# Editing a nanobody against a phosphotransferase system EIIB protein

The target is a phosphotransferase system EIIB component type 2/3 domain-containing protein from Erysipelotrichaceae, possibly just one domain of it.

Target sequence: MKTIEIRFVCMGGVHATIFKEKLQSLMKDKERCIIKMCSPQDVIPCDLIVLLPMLAYRKKDLEKFVRKNEYIIPLDHYIYSSLQPDLFLSNLEILVDDILHSALT

Starting nanobody, numbered sequentially along the chain: QVQLVESGGGLVQAGGSLRLSCAASGSVYSINAAGWYRQAPGKQRELVAVITSRGRTKYADSVEGRSTISSDNAKNTVYLQLSSLKPEDTAVYYCNALITTPDDRYGIYFYWGQGTQVTVSS

Here is the predicted structure of the unmutated complex.
Amino acid sequence: MKTIEIRFVCMGGVHATIFKEKLQSLMKDKERCIIKMCSPQDVIPCDLIVLLPMLAYRKKDLEKFVRKNEYIIPLDHYIYSSLQPDLFLSNLEILVDDILHSALT
Amino acid sequence: QVQLVESGGGLVQAGGSLRLSCAASGSVYSINAAGWYRQAPGKQRELVAVITSRGRTKYADSVEGRSTISSDNAKNTVYLQLSSLKPEDTAVYYCNALITTPDDRYGIYFYWGQGTQVTVSS
């Protein structure tokens, strides 16, 4: 079964770590997704890039690392700053499901 | 740019119904996912319902069985029908969406509407 590789692109720090750990914890029943934190310099090819708001200027540089018909998602300022990954998770889970269904093509 | 505009809020009697609308305007290529969230005074914003472009839906437990989310993709509009309204449903309701634009094939962007007030009187 295909595993969806998601890169959570950040420069580290406590806020980013808390956000990512909360997000991963909410997805623990979805073992088909792997979320890894990395800096922009360490990105390797993947299925989705979630890009922290302060790193939005790096989007162009990162486009080469997403596979065909896949996306970079600049994370919403409100969701990130308020530490409410559950507001993002609902849309993320549905998007991952769409990717898994489209992988048959 | 893209804007999400909510409408349909207002004051309703307990047991009543409302239909909320969220229209996306501007440079929209597709709405990949959209949803409704609500925020009551002194609380954090919480999920109400979400829908994908393929029509898959998810509802919060608190509204399961008395809410329906739907979309009209031709109009770039998402709807939330709430029925059997209770005073605890009083909140500002926000729509959001993950949207792609024709000028950026790599990005999918998260948008929020301005919010519409729903007040349920007992």

All structures and binding outcomes here were computed, and none was measured in an experiment.

## Round 1: N32→Y, D104→Y, G107→A

In the starting design, the first template, binder N32 (CDR1) grazed target Y71 and D98. In CDR3, D104 formed a salt bridge with target K59 close to the like-charged E63, and G107 brushed target K59, Y71 and I72.

The edits were predicted to diminish binding and were dropped. Y32 reached target L95, Y104 and A107 met target K59, and Y104 hydrogen-bonded to target E63. These gains perhaps failed to repay the loss of the salt bridge and of binder Y37's hydrogen bond to target N91.

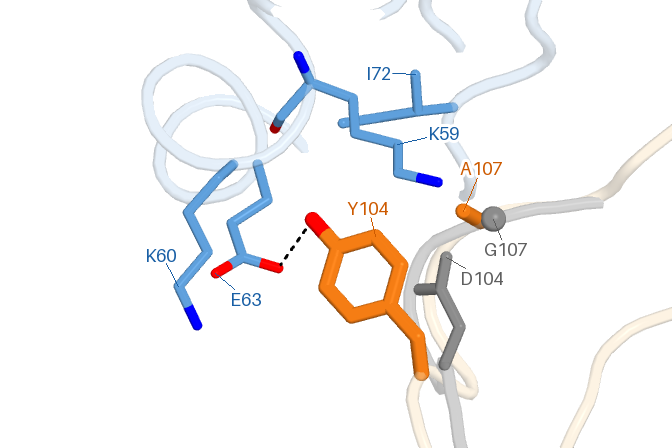
D104→Y and G107→A near target K59, K60, E63 and I72, with old side chains gray, new ones orange and target residues blue. Only one of the repeated predictions is pictured each time, with dashes for its possible hydrogen bonds; the discussion ignores those that don't recur across predictions.

## Round 2: R105→G

Binder R105, in CDR3, only skimmed target Y71. Glycine here was predicted to diminish binding sharply, and arginine stayed. The variant could not be placed reliably on the target. So faint a contact does not explain this, but glycine's flexibility may have unsettled the loop.

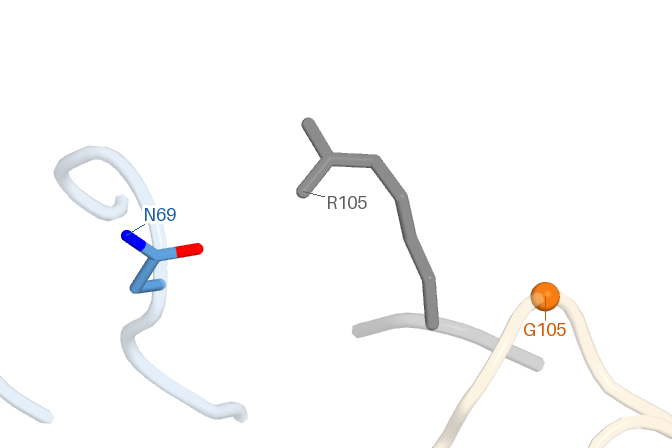
R105→G near target N69, with the variant overlaid on the template's pose.

## Round 3: A33→S, V50→H, R105→F

Binder A33 (CDR1) rested against target N91, V50 (CDR2) lay on target I94, and R105 skimmed target Y71.

This set was predicted to diminish binding and was discarded. S33 hydrogen-bonded to target N91 and F105 reached target K60, but H50 hardly met the target. Binder Y37 lost its bond to target N91, and binder Y106 lost its hold on target E63 and I72. Those indirect losses may have been the cost.

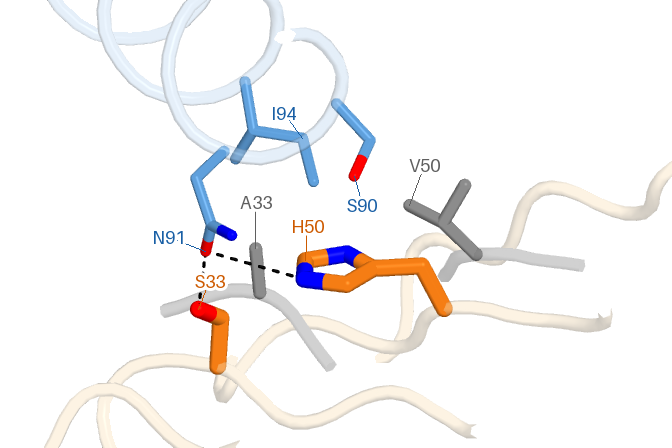
V50→H and A33→S beside target S90, N91 and I94.

## Round 4: Y106→L

In CDR3, binder Y106 leaned on target E63, and its backbone hydrogen-bonded to that of target I72, in a strand. Leucine left predicted binding about unchanged, so the template kept tyrosine. L106 preserved both interactions, suggesting that a sizeable hydrophobic side chain can serve here without a ring or hydroxyl.

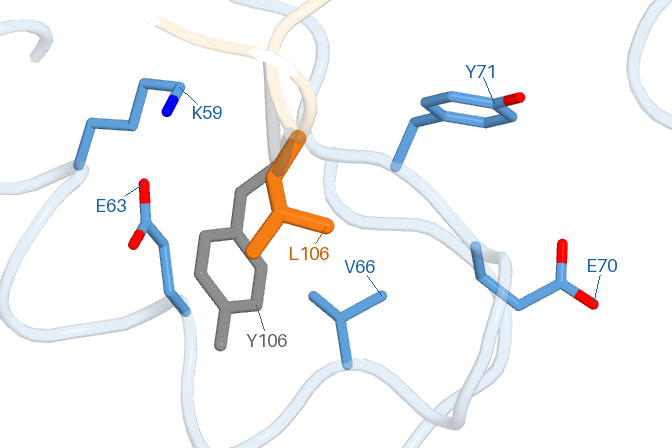
Y106→L among target K59, E63, V66, E70 and Y71.

## Round 5: L98→F, T100→P, I108→Y

Within CDR3, binder L98 touched target N91 and T100 touched target Y71. Binder I108 sat against target Y71 and I73 and made a backbone hydrogen bond with I72.

Together the edits were predicted to diminish binding, and the template stood. F98 added contacts with target I73 and L95, but P100 had no lasting partner and Y108 shifted to target E70. Neither binder 106 nor 108 still bonded to target I72, so the loop had probably peeled off the strand.

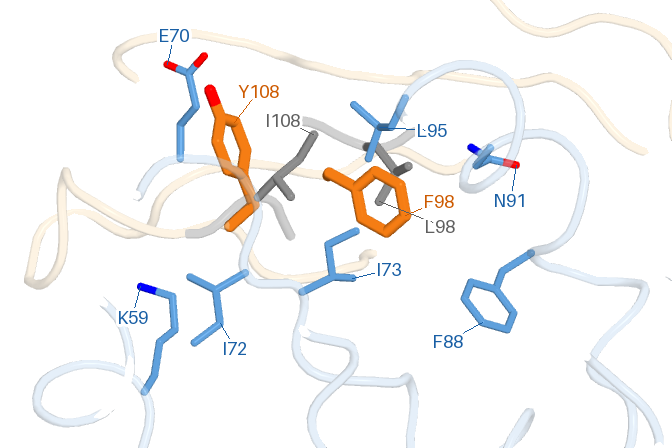
I108→Y and L98→F with target K59, E70, I72, I73, F88, N91 and L95.

## Round 6: Y106→D

Binder Y106 lay against target E63 and paired with the backbone of I72. Aspartate was predicted to diminish binding greatly and was rejected. No dependable binding geometry emerged. Unlike leucine, aspartate offers little hydrophobic surface, and its charge would likely repel target E63.

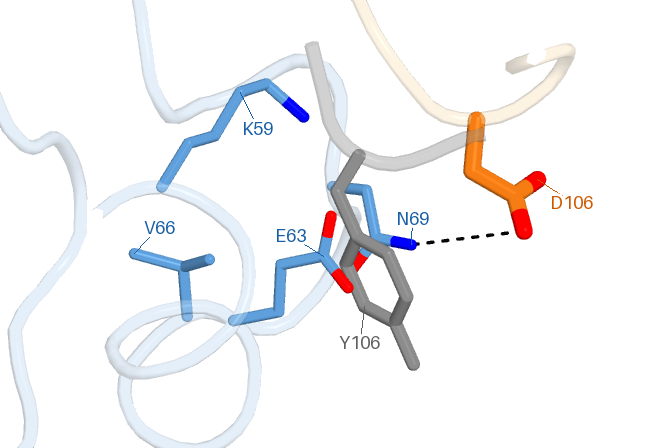
Y106→D near target K59, E63, V66 and N69.

## Round 7: R56→I, Y106→D, I108→A

Binder R56 (CDR2) contacted target D97. Binder Y106 and I108 bonded to the backbone of target I72, with their side chains at target E63 and at Y71 and I73, respectively.

A large drop in binding was predicted, and nothing was kept. The model again could not settle on a complex. Since Y106→D did this alone, the round revealed little about the other edits.

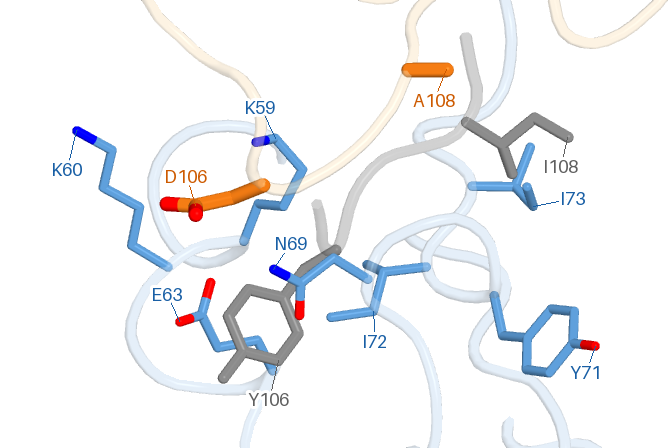
Y106→D and I108→A with target K59, K60, E63, N69, Y71, I72 and I73.

## Round 8: N32→K

Binder N32 sat at the fringe of target Y71 and D98. Lysine was predicted to boost binding, and this design became the template. K32 made only light contact, with target Y71 and L95, which leaves the gain largely unexplained. A long, positive side chain may suit a surface that also bears acidic residues.

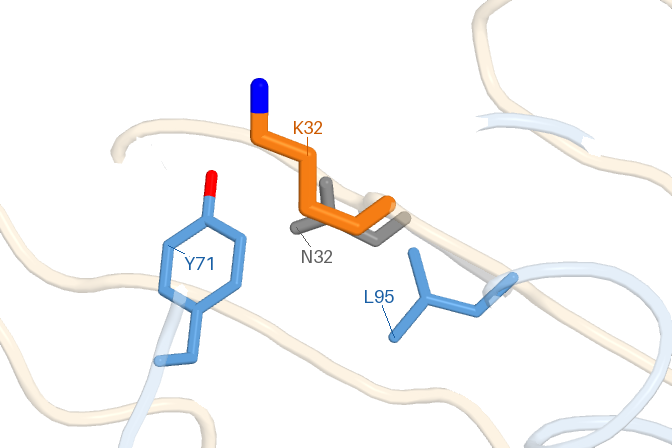
N32→K beside target Y71 and L95.

## Round 9: V50→K, N96→T, R105→W

Binder V50 lay against target S90 and I94, and N96 (CDR3) hydrogen-bonded to target N91. Binder R105 brushed target K68 through Y71.

Predicted binding held roughly steady, and the template was retained. K50 hydrogen-bonded to target S90 and N91, while T96 and W105 found no consistent partner. The bonds from K50 may have offset the one lost at binder 96.

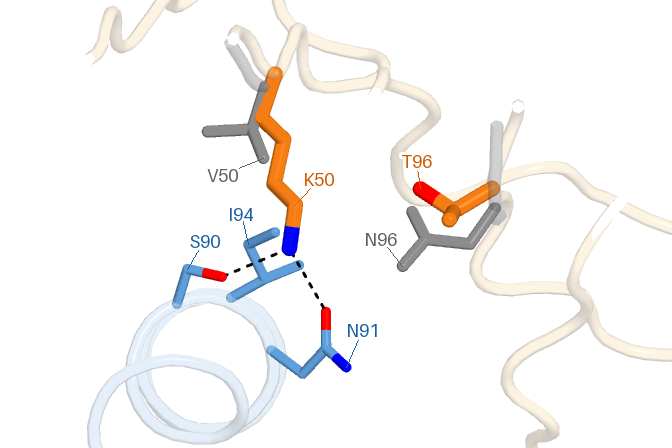
V50→K and N96→T at target S90, N91 and I94, with the old binder overlaid on the new pose.

## Round 10: R54→K, L98→I, Y106→H

Binder R54 (CDR2) rested on target D98 and hydrogen-bonded to S102. Binder L98 touched target N91, and Y106 held target E63 and I72.

The combination was predicted to diminish binding severely and was set aside. K54 formed a salt bridge with target D98, and I98 added target L95. However, H106 only grazed target K68 through Y71. Its lost backbone pairing is a plausible cause, though the edits were not separated.

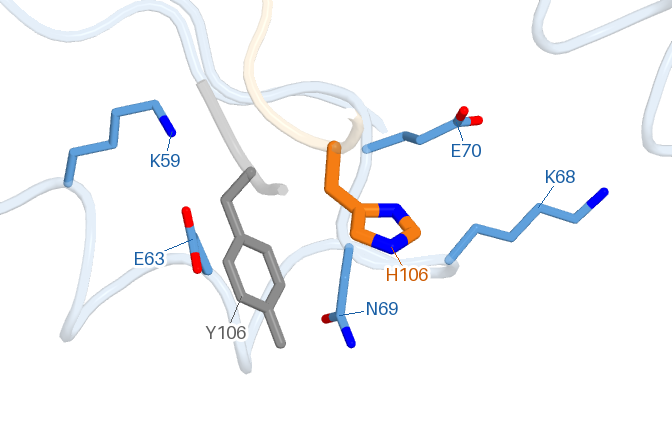
Y106→H near target K59, E63, K68, N69 and E70.

## Round 11: I51→F, T52→S, I108→L

In CDR2, binder I51 scarcely reached target I94, while T52 contacted target I94 and D98 and hydrogen-bonded to D98. Binder I108 lay on target Y71 and I73 and bonded to I72.

These edits were predicted to boost binding, and all entered the template. L108 kept the earlier contacts and extended to target L95. S52 kept the hydrogen bond, F51 stayed peripheral, and binder R54 gained a backbone hydrogen bond to target D98. Leucine, which branches farther from the backbone, may fill the hydrophobic patch better, but no edit can take sole credit.

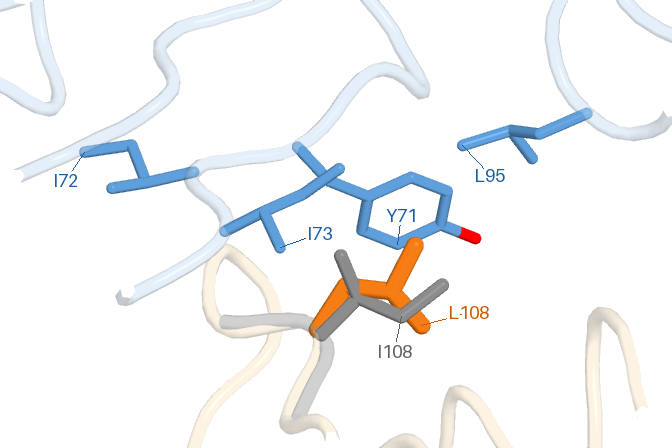
I108→L among target Y71, I72, I73 and L95.

## Round 12: Y109→W

Binder Y109 (CDR3) rested against target P74. Tryptophan was predicted to diminish binding, so tyrosine remained. W109 touched target K59 as well as P74, but binder R54 lost its backbone bond to target D98. The larger ring may have nudged the whole binder out of position.

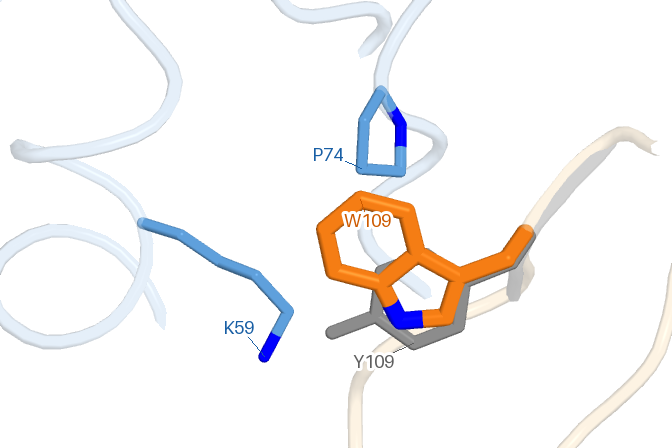
Y109→W beside target K59 and P74.

## Round 13: S30→R, F51→I, F110→L

Binder S30 (CDR1) had no regular contact, and F51 grazed target I94. Binder F110 (CDR3) pressed against target D76, I79, F88 and N91.

A boost in binding was predicted, and this became the template, with isoleucine restored at 51. R30 had no lasting contact, I51 remained marginal, and L110 touched its surroundings only lightly. Yet binder K32 and A33 settled against target L95 and N91, respectively, and binder S53 hydrogen-bonded to target D98. Less bulk at 110 may have let the other loops seat better, although that edit was not tested alone.

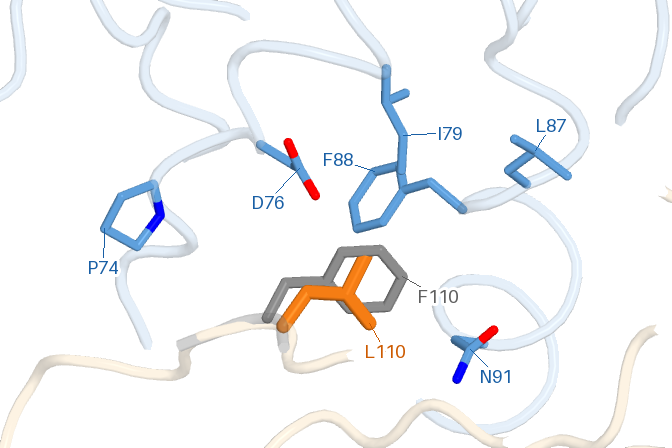
F110→L with target P74, D76, I79, L87, F88 and N91.

## Round 14: T57→N, L98→I, D104→V

Binder T57 (CDR2) brushed target I94, L98 touched target N91, and D104 formed its salt bridge with target K59.

The set was predicted to diminish binding greatly and was dropped. N57 remained marginal and I98 added target I73, but V104 could not pair with the charge of target K59. Binder S53 and R54 also lost their hydrogen bonds to target D98, so the damage was probably spread across the interface.

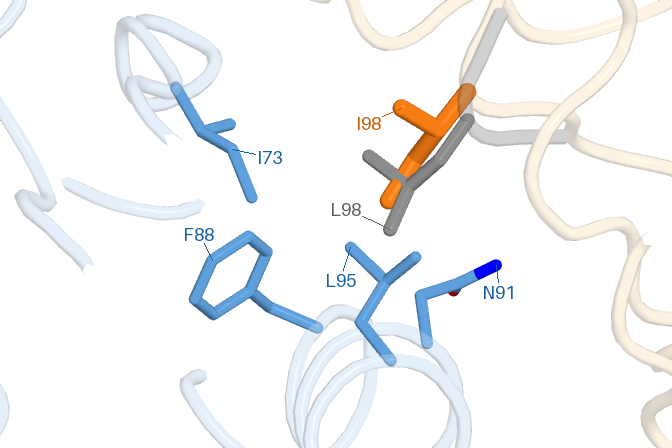
L98→I among target I73, F88, N91 and L95.

## Round 15: A33→R

Binder A33 fitted against target N91. With arginine there, binding was predicted to diminish sharply, and alanine stayed. R33 hydrogen-bonded to target S90 and N91 and reached I94. However, binder K32 left target Y71 and L95 for a salt bridge with D98, and binder Y37 lost its bond to target N91. The site seemed too tight to take arginine without displacing its neighbors.

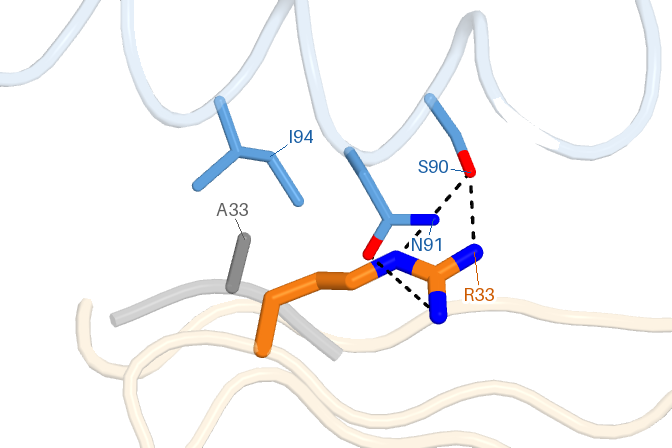
A33→R beside target S90, N91 and I94.

## Round 16: K32→R

Binder K32 lay along target Y71 and L95. Arginine made little difference to predicted binding, and lysine was retained. R32 kept those contacts and added a hydrogen bond to target Y71, suggesting that either long, positive side chain fits.

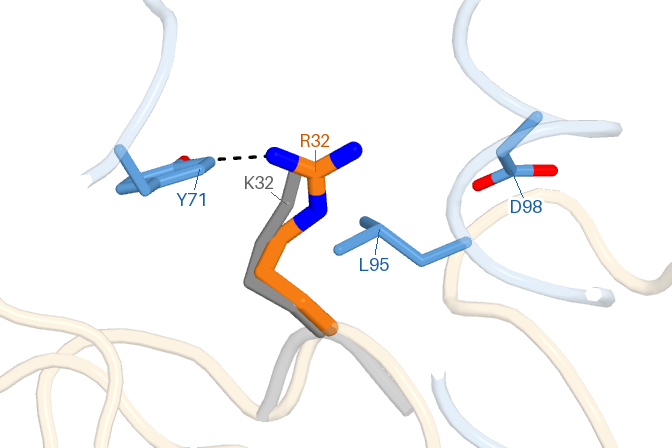
K32→R near target Y71, L95 and D98.

## Round 17: A33→G, Y106→L, L108→I

Binder A33 touched target N91, Y106 touched target E63, and L108 covered target Y71, I73 and L95. Binder 106 and 108 also bonded to the backbone of target I72.

This variant was predicted to diminish binding heavily and was discarded. The backbone pairing survived, but G33 lost steady contact, I108 lost target I73, and binder N96 lost a bond to the backbone of target L87. Because Y106→L had been neutral in an earlier template, the other edits are likelier causes.

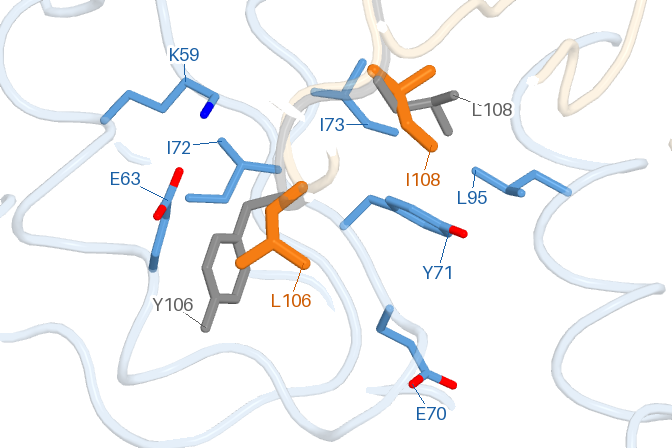
L108→I and Y106→L with target K59, E63, E70, Y71, I72, I73 and L95.

## Round 18: T100→F, Y106→N, L110→F

Binder T100 met target Y71, and Y106 held target E63 and I72. Binder L110 skimmed target D76, I79, L87, F88 and N91.

Binding was predicted to diminish steeply, leaving the template in place. F100 moved to target E70, and N106 lost the backbone pairing. F110 made fuller contact, but binder A33 and Y37 lost their interactions with target N91. A small polar residue at 106 may again have loosened the loop, with the new rings possibly adding strain.

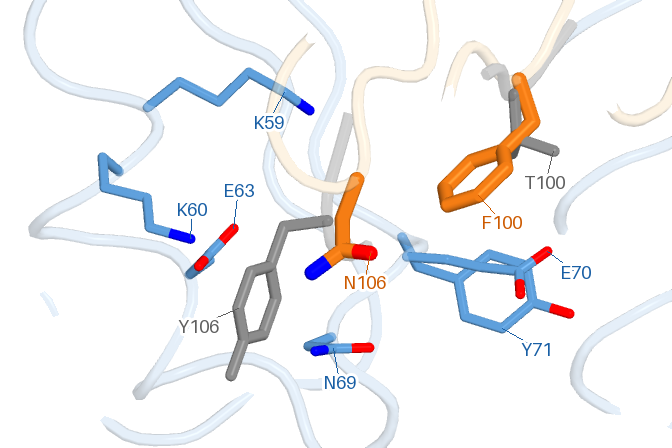
Y106→N and T100→F with target K59, K60, E63, N69, E70 and Y71.

## Round 19: R54→Y, N96→Y, R105→Q

Binder R54 lay against target D98 and bonded to it through the backbone. Binder N96 hydrogen-bonded to target N91 and the backbone of L87, while R105 grazed target N69 and Y71.

The edits were predicted to diminish binding greatly, and none was adopted. Y54 still touched target D98, Y96 still bonded to target N91, and Q105 remained peripheral. But the bonds from binder 53 and 54 to target D98, and from binder 96 to target L87, disappeared. The tyrosines may have been too bulky for these polar networks.

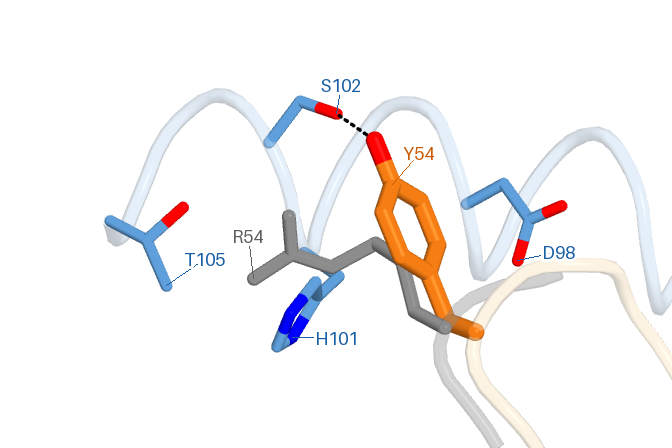
R54→Y near target D98, H101, S102 and T105.

## The resulting design

The best design was the template from round 13, carrying S30→R, N32→K, T52→S, I108→L and F110→L. It was predicted to bind far better than the start, with a confidently modelled interface.

Final sequence: QVQLVESGGGLVQAGGSLRLSCAASGSVYRIKAAGWYRQAPGKQRELVAVISSRGRTKYADSVEGRSTISSDNAKNTVYLQLSSLKPEDTAVYYCNALITTPDDRYGLYLYWGQGTQVTVSS

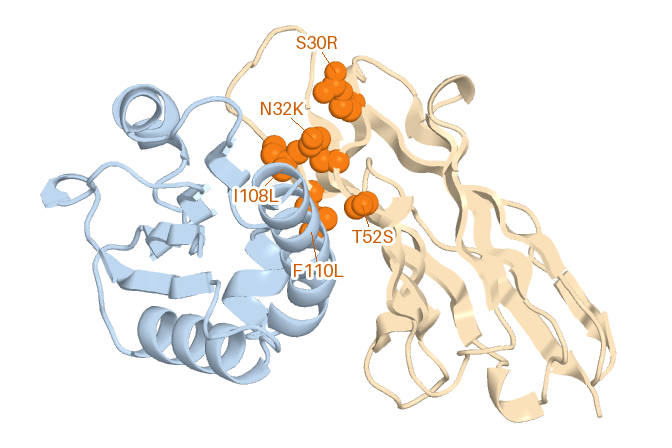
The whole final complex, with the target pale blue, the binder pale orange and side chains that differ from the start as orange spheres.

## What this target wants from a binder

The predictions favor a CDR3 that pairs with the target's strand at I72 through the backbones of binder 106 and 108. Position 106 suits tyrosine or leucine, while aspartate alone, and histidine or asparagine in combinations, fared badly. The favored design has leucine at 108 over target Y71, I73 and L95, aspartate at 104 opposite target K59, and tyrosine at 109 on target P74. Leucine at 110 appeared sufficient.

On the target's helical face, the predictions favor a compact alanine at binder 33 against target N91, with binder Y37 and N96 hydrogen-bonding to target N91 and the L87 backbone. In CDR2, binder V50 covers target I94, binder S52, S53 and R54 bond to target D98, and binder R56 reaches target D97 and H101. Lysine or arginine suits binder 32, beside target Y71 and L95.

The predictions disfavor arginine at binder 33, glycine at 105, negative charge at 106 and tryptophan at 109. New contacts generally did not improve predicted binding when they came at the expense of the strand pairing or the established hydrogen bonds to target N91 and D98.